A valine in a loop of the target, a transcriptional regulator from Bacteroidota, sat at the heart of the binding site, with strands on one side and an arginine-bearing helix on the other.

Target sequence: MKGLTSKEEEIMNYFWHKGPLFVKELLDFYDEPKPHFNTLSTIVRGLEEKGYVSHKAYGKTYQYFAVVSEESFKKRTLRQVIRKYFNSSYLGVVSSLIEEEDISLKELKELIEKVEKGNAEQ

Starting nanobody (VHH): QVQLQESGGGLVQAGGSLRLSCAASGYTSSIQLMGWYRQAPGKEREFVAAIYWNGKTIYADSVKGRFTISRDNAKNTVYLQMNSLKPEDTAVYYCAAYAFLEGVSRYWGQGTQVTVSS

Here is the predicted structure of the unmutated complex.
């Protein structure tokens, strides 16, 4: 299954950060010109069909909530990028970040020490 | 690749209590959310309660304050404690699990009948 569209990810961010929402409430987060209610409703129903959200009945309407956590989504997305573009080389990604100076060797050593200390306490 | 087994349904008088159990097996490490849905005859299946991996819970308004969902992480089992039961709670109760690996997969149990007599 392919990832989410940009629109779908945007809507998932609202569910992750604002909690359960009616489509009417989701619409309120958009600046003018706002998308049509039916357009948002269709996207939210698509997210539910894909399993990313579910709903509970609230009178005559549905309140939707996230099923997949933001943390799990981020981890899976990162793994997909590494698999697809780095030939599943997790250390290759780390090397690239060091070469681009996004991570210093000092920061990496500090991280290693934290992990070793955490594992010892476990 | 997740299997769900419900138990605990039955017949109970109004005002009574029941506790449903749902045990998950298979690739349970990918489960994000487990919960309960119910379906009365002639009606659509509706959400009842769910519990996230981190322990956060969500309830339908119709059961809030009467039902409690909980989880035993060691056994990959969720429970639904149903108190102050009403005839309107009569339904087949289905366990559901949402797993996230290559995408989202939703799994259902076989359902367990709960009947509340007046």
């Amino acid at each position: 299954m392919k990832g989410l569209t940009s629109k779908e990810e945007e809507i998932m961010n609202y569910f992750w950060h604002k909690g359960p929402l009616f489509v009417k409430e989701l619409l309120d987060f958009y600046d003018e010109p706002k998308p049509h209610f039916n357009t948002l409703s269709t996207i939210v129903r698509g997210l539910e069909e894909k399993g990313y959200v579910s709903h509970k009945a609230y009178g005559k309407t549905y309140q939707y909530f996230a099923v997949v956590s933001e943390e799990s989504f981020k981890k899976r997305t990162l793994r997909q990028v590494i698999r697809k573009y780095f030939n599943s080389s997790y250390l290759g990604v780390v090397s690239s970040l060091i070469e681009e100076e996004d991570i210093s060797l000092k920061e990496l050593k500090e991280l290693i020490e934290k992990v070793e200390k955490g594992n010892a306490e476990q | 690749q997740v299997q769900l087994q419900e138990s605990g349904g039955g017949l109970v008088q109004a005002g009574g209590s029941l506790r449903l159990s749902c045990a998950a097996s298979g690739y349970t490490s990918s489960i994000q959310l487990m919960g309960w849905y119910r379906q009365a005859p002639g009606k659509e299946r509706e959400f009842v309660a769910a519990i996230y991996w981190n322990g956060k819970t969500i309830y339908a308004d119709s059961v809030k304050g009467r039902f409690t969902i909980s989880r035993d992480n060691a056994k990959n089992t969720v429970y639904l404690q149903m108190n102050s039961l009403k005839p309107e709670d009569t339904a087949v109760y289905y366990c559901a699990a949402y797993a996230f690996l290559e995408g989202v997969s939703r799994y259902w149990g076989q359902g367990t009948q709960v009947t509340v007599s007046s």

Nothing here was measured: all structures and binding effects are computed predictions. Numbering runs sequentially along each chain and follows no antibody scheme.

That valine, target V67, lay against the binder's CDR1 and CDR3. CDR3 also reached the helix carrying target S72 and R76, while CDR2 and the framework covered the strands. The starting design was the first reference, the running best against which each trial was compared.

## Trial 1: Y52N

Binder Y52, in CDR2, rested against target A66 and hydrogen-bonded to its backbone. With Y52N, computed binding went down. The variant could not be placed reliably; asparagine may be too short to reach that backbone.

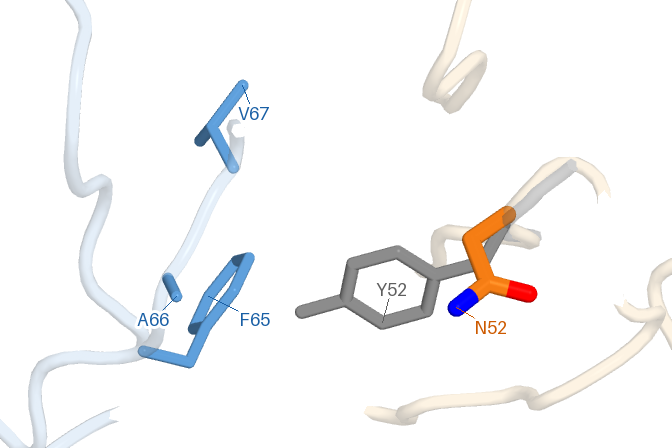
Y52N overlaid on the reference pose, with the old side chain gray, the new one orange, and target F65, A66 and V67 blue. In every panel, a dashed line is a polar contact in that particular model; the text goes by what most predictions agree on, which may be fewer bonds.

## Trial 2: F100I/V104E

F100I/V104E altered two CDR3 residues: F100 lay against target Y52, V68, S72, F73 and R76, and V104 against target G51, Y52 and V68. The pair was predicted to be harmful, and no trustworthy pose emerged. A charge on this largely nonpolar patch could be costly, though neither change was isolated.

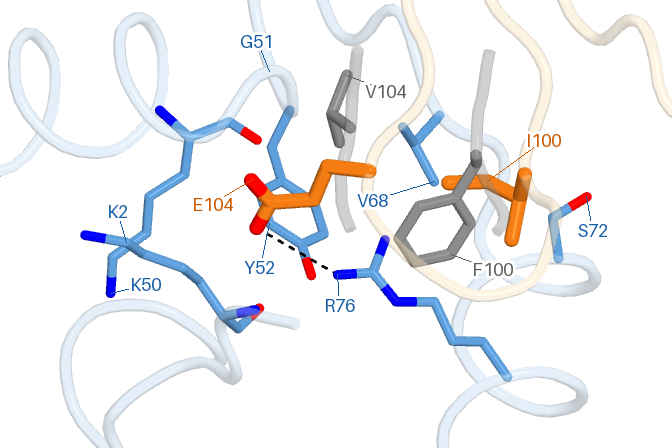
F100I/V104E near target G51, Y52, V68 and R76.

## Trial 3: F100N

F100N alone replaced the ring lying between target Y52 and the helix. The variant was predicted to bind worse. Its placement was uncertain, but a small polar amide probably suits that greasy surface poorly.

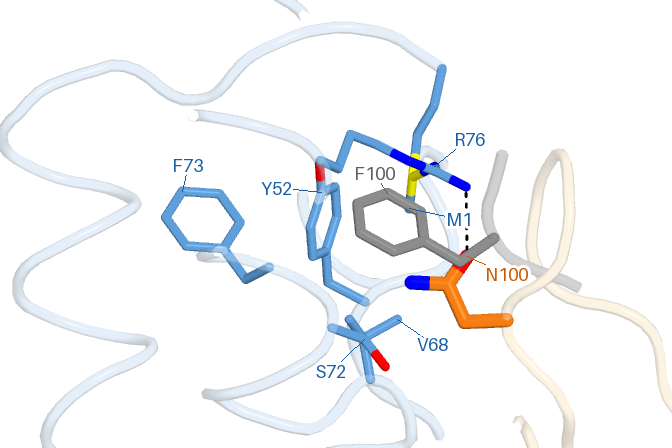
F100N among target Y52, V68, S72, F73 and R76.

## Trial 4: Y52K

Y52K put lysine where the binder's tyrosine had met target A66. The change was computed to be unfavorable, with no dependable pose. Lysine has length but no rigid ring, so both substitutions suggest that the ring and its hydroxyl mattered.

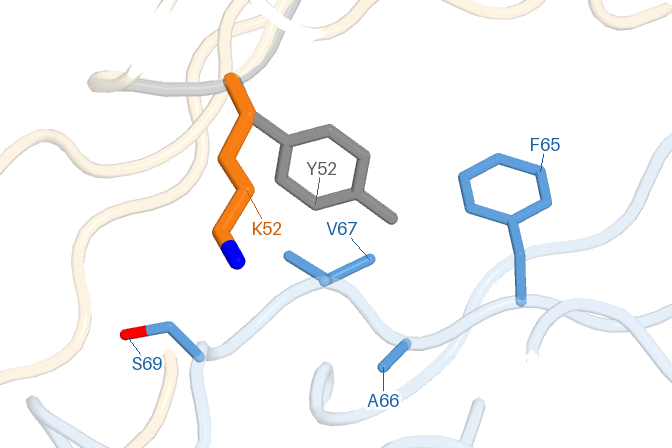
Y52K overlaid on the reference pose beside target A66 and V67.

## Trial 5: F100I/V104R

F100I/V104R replaced the two binder side chains that shared target Y52 and V68. Computed binding went down, and the pose was unresolved. Neither charge at 104 had worked alongside I100, although the isoleucine itself could have been responsible.

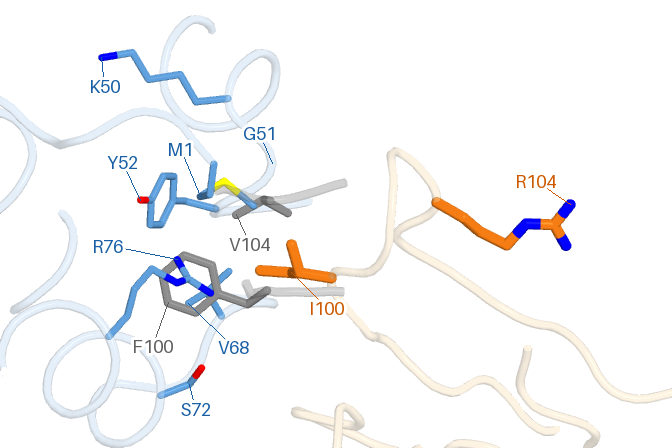
F100I/V104R near target G51, Y52, V68 and R76.

## Trial 6: F100D/V104Q

F100D/V104Q offered an acid and an amide to the same patch around target Y52 and V68. This variant was expected to be a weaker binder. It had no convincing placement, plausibly because two hydrophobic side chains were lost together.

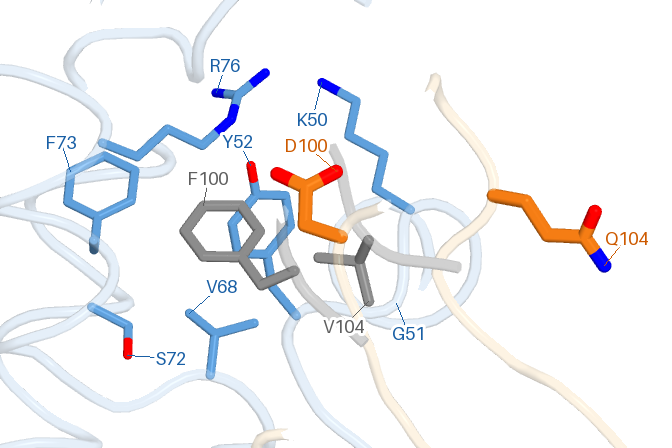
F100D/V104Q overlaid on the reference pose near target Y52, V68 and R76.

## Trial 7: Y98L/E102D

In CDR3, Y98 leaned on target V67, and the backbone of E102 hydrogen-bonded to target R76. Y98L/E102D was predicted to bind worse. No reliable contacts could be read, and either the missing ring or the shorter acid might explain the result.

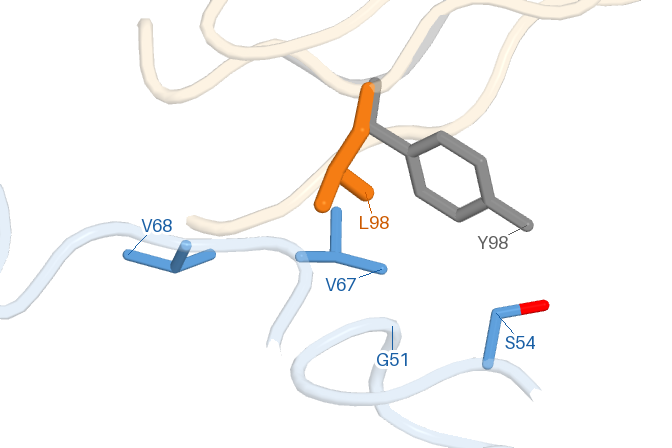
Y98L, from this pair, overlaid on the reference pose near target G51 and V67.

## Trial 8: F100L

F100L put a smaller hydrophobe in place of the ring spanning target Y52, V68 and the helix. Computed binding went up, and this became the reference. L100 touched only target S72 and R76, and binder Q32 lost its hydrogen bond to target S69. However, binder E102 gained a hydrogen bond to target Q80 and a salt bridge with R83. Leucine may have let CDR3 settle along the helix while keeping nonpolar contact.

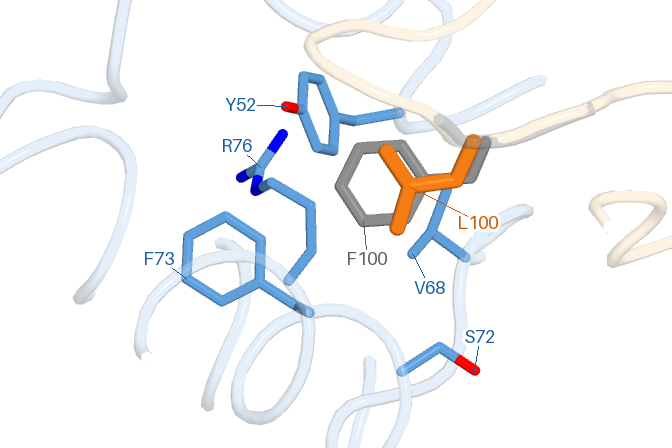
F100L among target Y52, V68, S72, F73 and R76.

## Trial 9: L101I

L101I changed a CDR3 residue that now only grazed target R76. It was computed to be unfavorable. The I101 backbone hydrogen-bonded to R76, but binder E102 lost its bond to target Q80; branching close to the backbone perhaps shifted the loop.

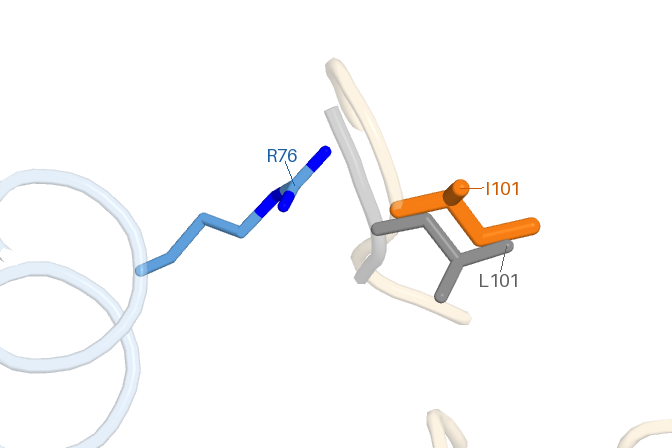
L101I beside target R76.

## Trial 10: L33F

L33F enlarged the CDR1 side chain resting on target V67. The variant was predicted to bind better and was carried forward. F33 covered both target F65 and V67, and binder R106 gained a hydrogen bond to the backbone of target E49. The broader ring probably filled this hydrophobic surface more completely.

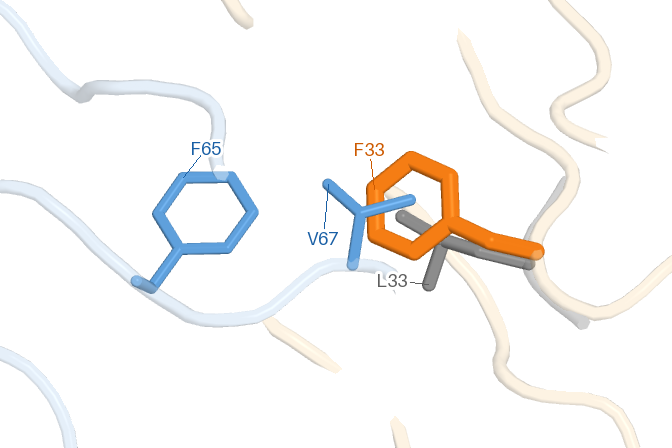
L33F beside target F65 and V67.

## Trial 11: Q32A/R106E

Binder Q32 hydrogen-bonded to target S72, and R106, in CDR3, to the backbone of target E48 and E49. With Q32A/R106E, computed binding went down sharply, leaving no credible pose. Alanine cannot make the side-chain bond, and glutamate would likely repel that acidic stretch, but their shares could not be separated.

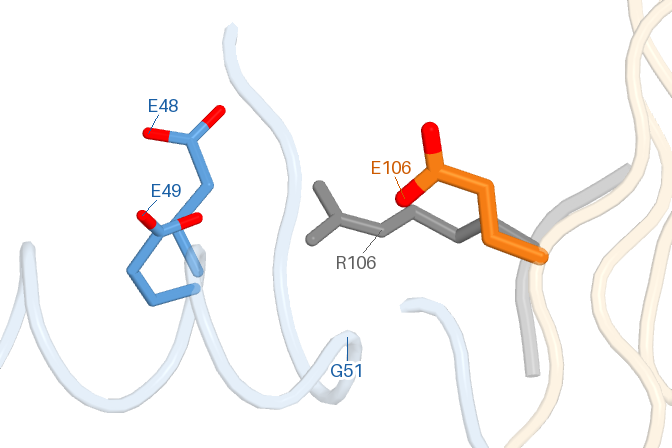
R106E, from this pair, overlaid on the reference pose near target E48 and E49.

## Trial 12: S30Y/W53S

Neither S30 in CDR1 nor W53 in CDR2 touched the target consistently. S30Y/W53S was predicted to be helpful, and both changes entered the reference. Y30 lay against target R79, while S53 brushed S72. Binder Q32 now nestled against target S72 and bonded to the backbone of V67 and S69, though binder F47 left target K56. The added ring, the reduced bulk at 53, or both may have seated CDR1 more closely.

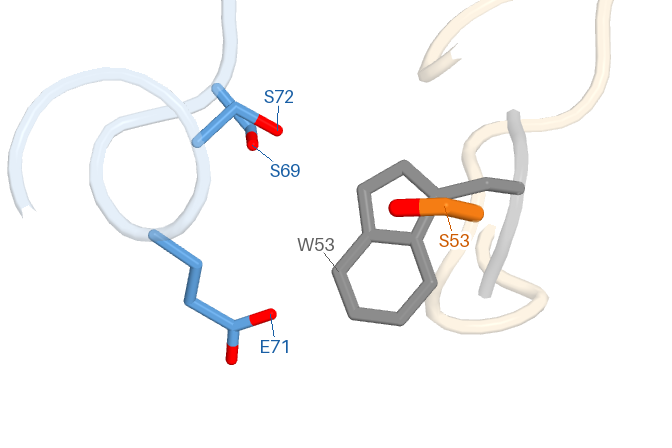
W53S, from this pair, near target S69, E71 and S72.

## Trial 13: R106G

R106G removed the side chain that bonded to the backbone of target E48 and E49. The result was expected to be a much weaker binder, and its pose was uncertain. This single change suggests that arginine anchored CDR3 by donating hydrogen bonds to carbonyls near a helix end.

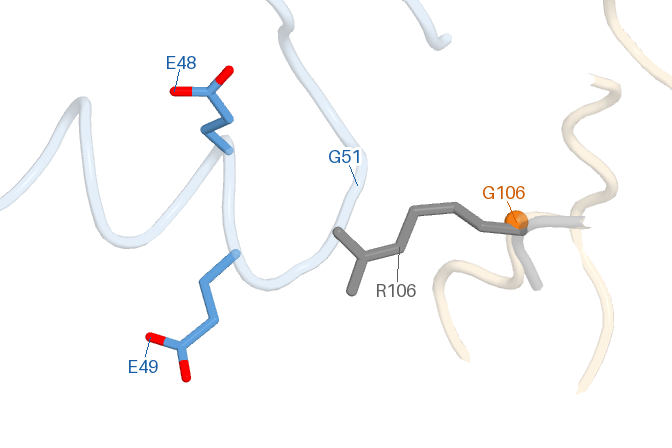
R106G overlaid on the reference pose near target E48, E49 and G51.

## Trial 14: F33V

F33V shrank the binder residue covering target F65 and V67. It was computed to be strongly unfavorable. No pose could be trusted, but valine is presumably too short to bridge the two.

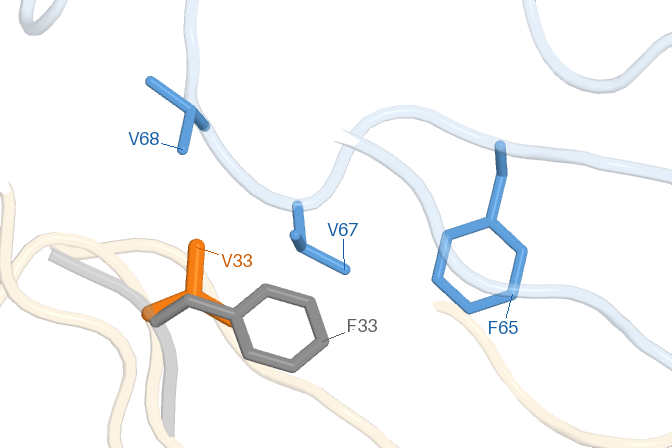
F33V near target F65, V67 and V68.

## Trial 15: L100W

Binder L100 touched target S72 and R76, and its backbone bonded to R79. L100W was predicted to bind far worse. Tryptophan added contact with target V68 and F73, and binder F47 regained target K56. Yet both position 100 and Y30 lost target R79, and Q32 lost its bonds to the target backbone. The bulky ring probably displaced CDR1.

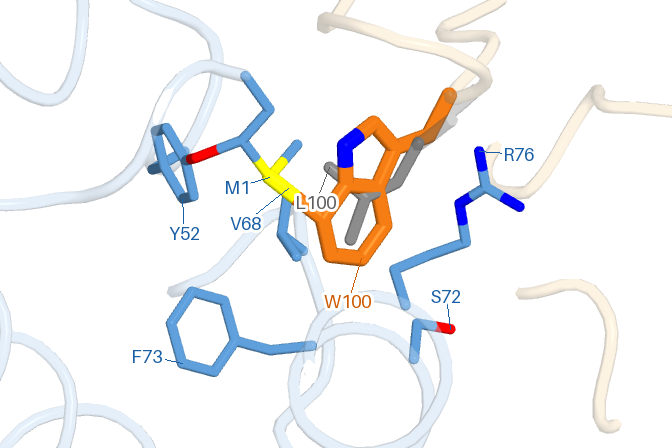
L100W among target V68, S72, F73 and R76.

## Trial 16: Y98F

Y98F removed the hydroxyl from the ring lying on target G51 and V67. Computed binding went down. The ring kept both contacts, and binder F47 and L100 picked up target K56 and Y52, respectively. However, Q32 lost its bonds to the target backbone, and L100 its bond to target R79. The contacts do not explain why the hydroxyl mattered.

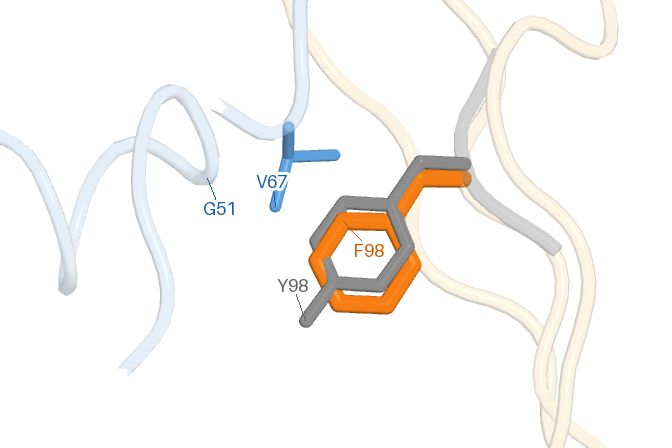
Y98F beside target G51 and V67.

## Trial 17: L100D

L100D placed an acid where leucine met target S72 and R76. The change was predicted to be harmful. D100 made a hydrogen bond to S72 and a salt bridge with R76, but binder E102 lost its backbone bond to that arginine, and Q32 its bonds to target V67 and S69. The new pairing apparently did not repay those losses and the cost of shedding water.

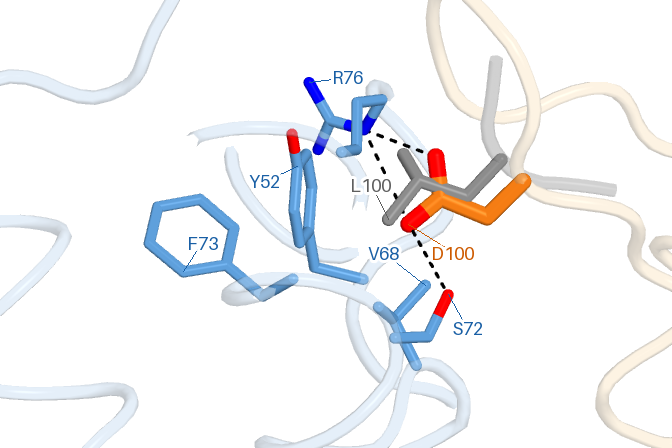
L100D near target S72, F73 and R76.

## Trial 18: F33K

F33K swapped the ring over target F65 and V67 for a flexible, charged chain. Computed binding went down steeply, with no reliable placement. That hydrophobic pair likely offered nothing to compensate a buried charge.

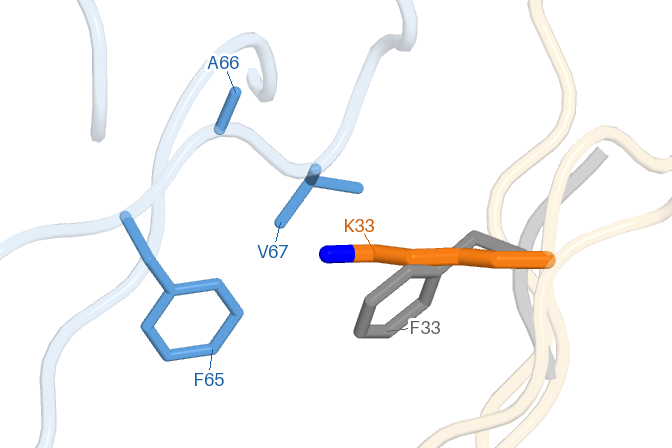
F33K overlaid on the reference pose near target F65, A66 and V67.

## What the target wants

The best design came from trial 12 and carried S30Y/L33F/W53S/F100L. It was predicted to bind far better than the start, with a confidently modelled interface.

Final sequence: QVQLQESGGGLVQAGGSLRLSCAASGYTSYIQFMGWYRQAPGKEREFVAAIYSNGKTIYADSVKGRFTISRDNAKNTVYLQMNSLKPEDTAVYYCAAYALLEGVSRYWGQGTQVTVSS

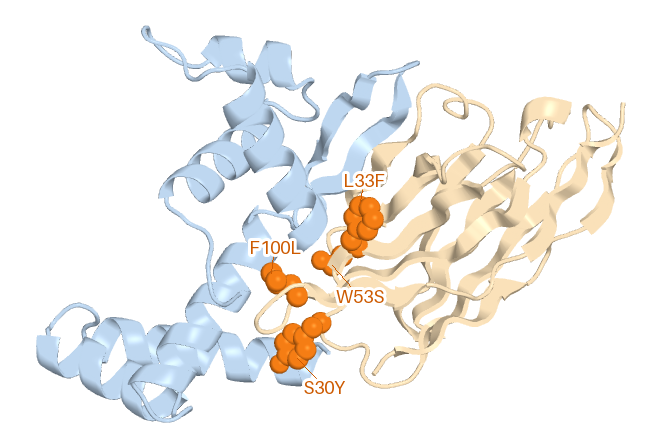
The final complex, with the target pale blue, the binder pale orange and the S30Y/L33F/W53S/F100L side chains as orange spheres.

The predictions favored an aromatic cluster around target V67: phenylalanine at binder position 33 and tyrosines at 52 and 98. At 100 they favored a medium-sized hydrophobe, leucine, which left E102 paired with target Q80 and R83, and at 106 an arginine to bond to the backbone of target E48 and E49. Binder Y30 and S53 were favored as a pair. Q32 and V104 looked worth keeping, though neither was changed alone, and the framework contacts with the target's strands went untested.

The predictions argued against small or charged residues at binder position 33, asparagine or lysine at 52, polar or oversized residues at 100, isoleucine at 101, and loss of the Y98 hydroxyl or the R106 side chain. Extra contacts at one position tended to be a poor trade when neighbouring hydrogen bonds were lost.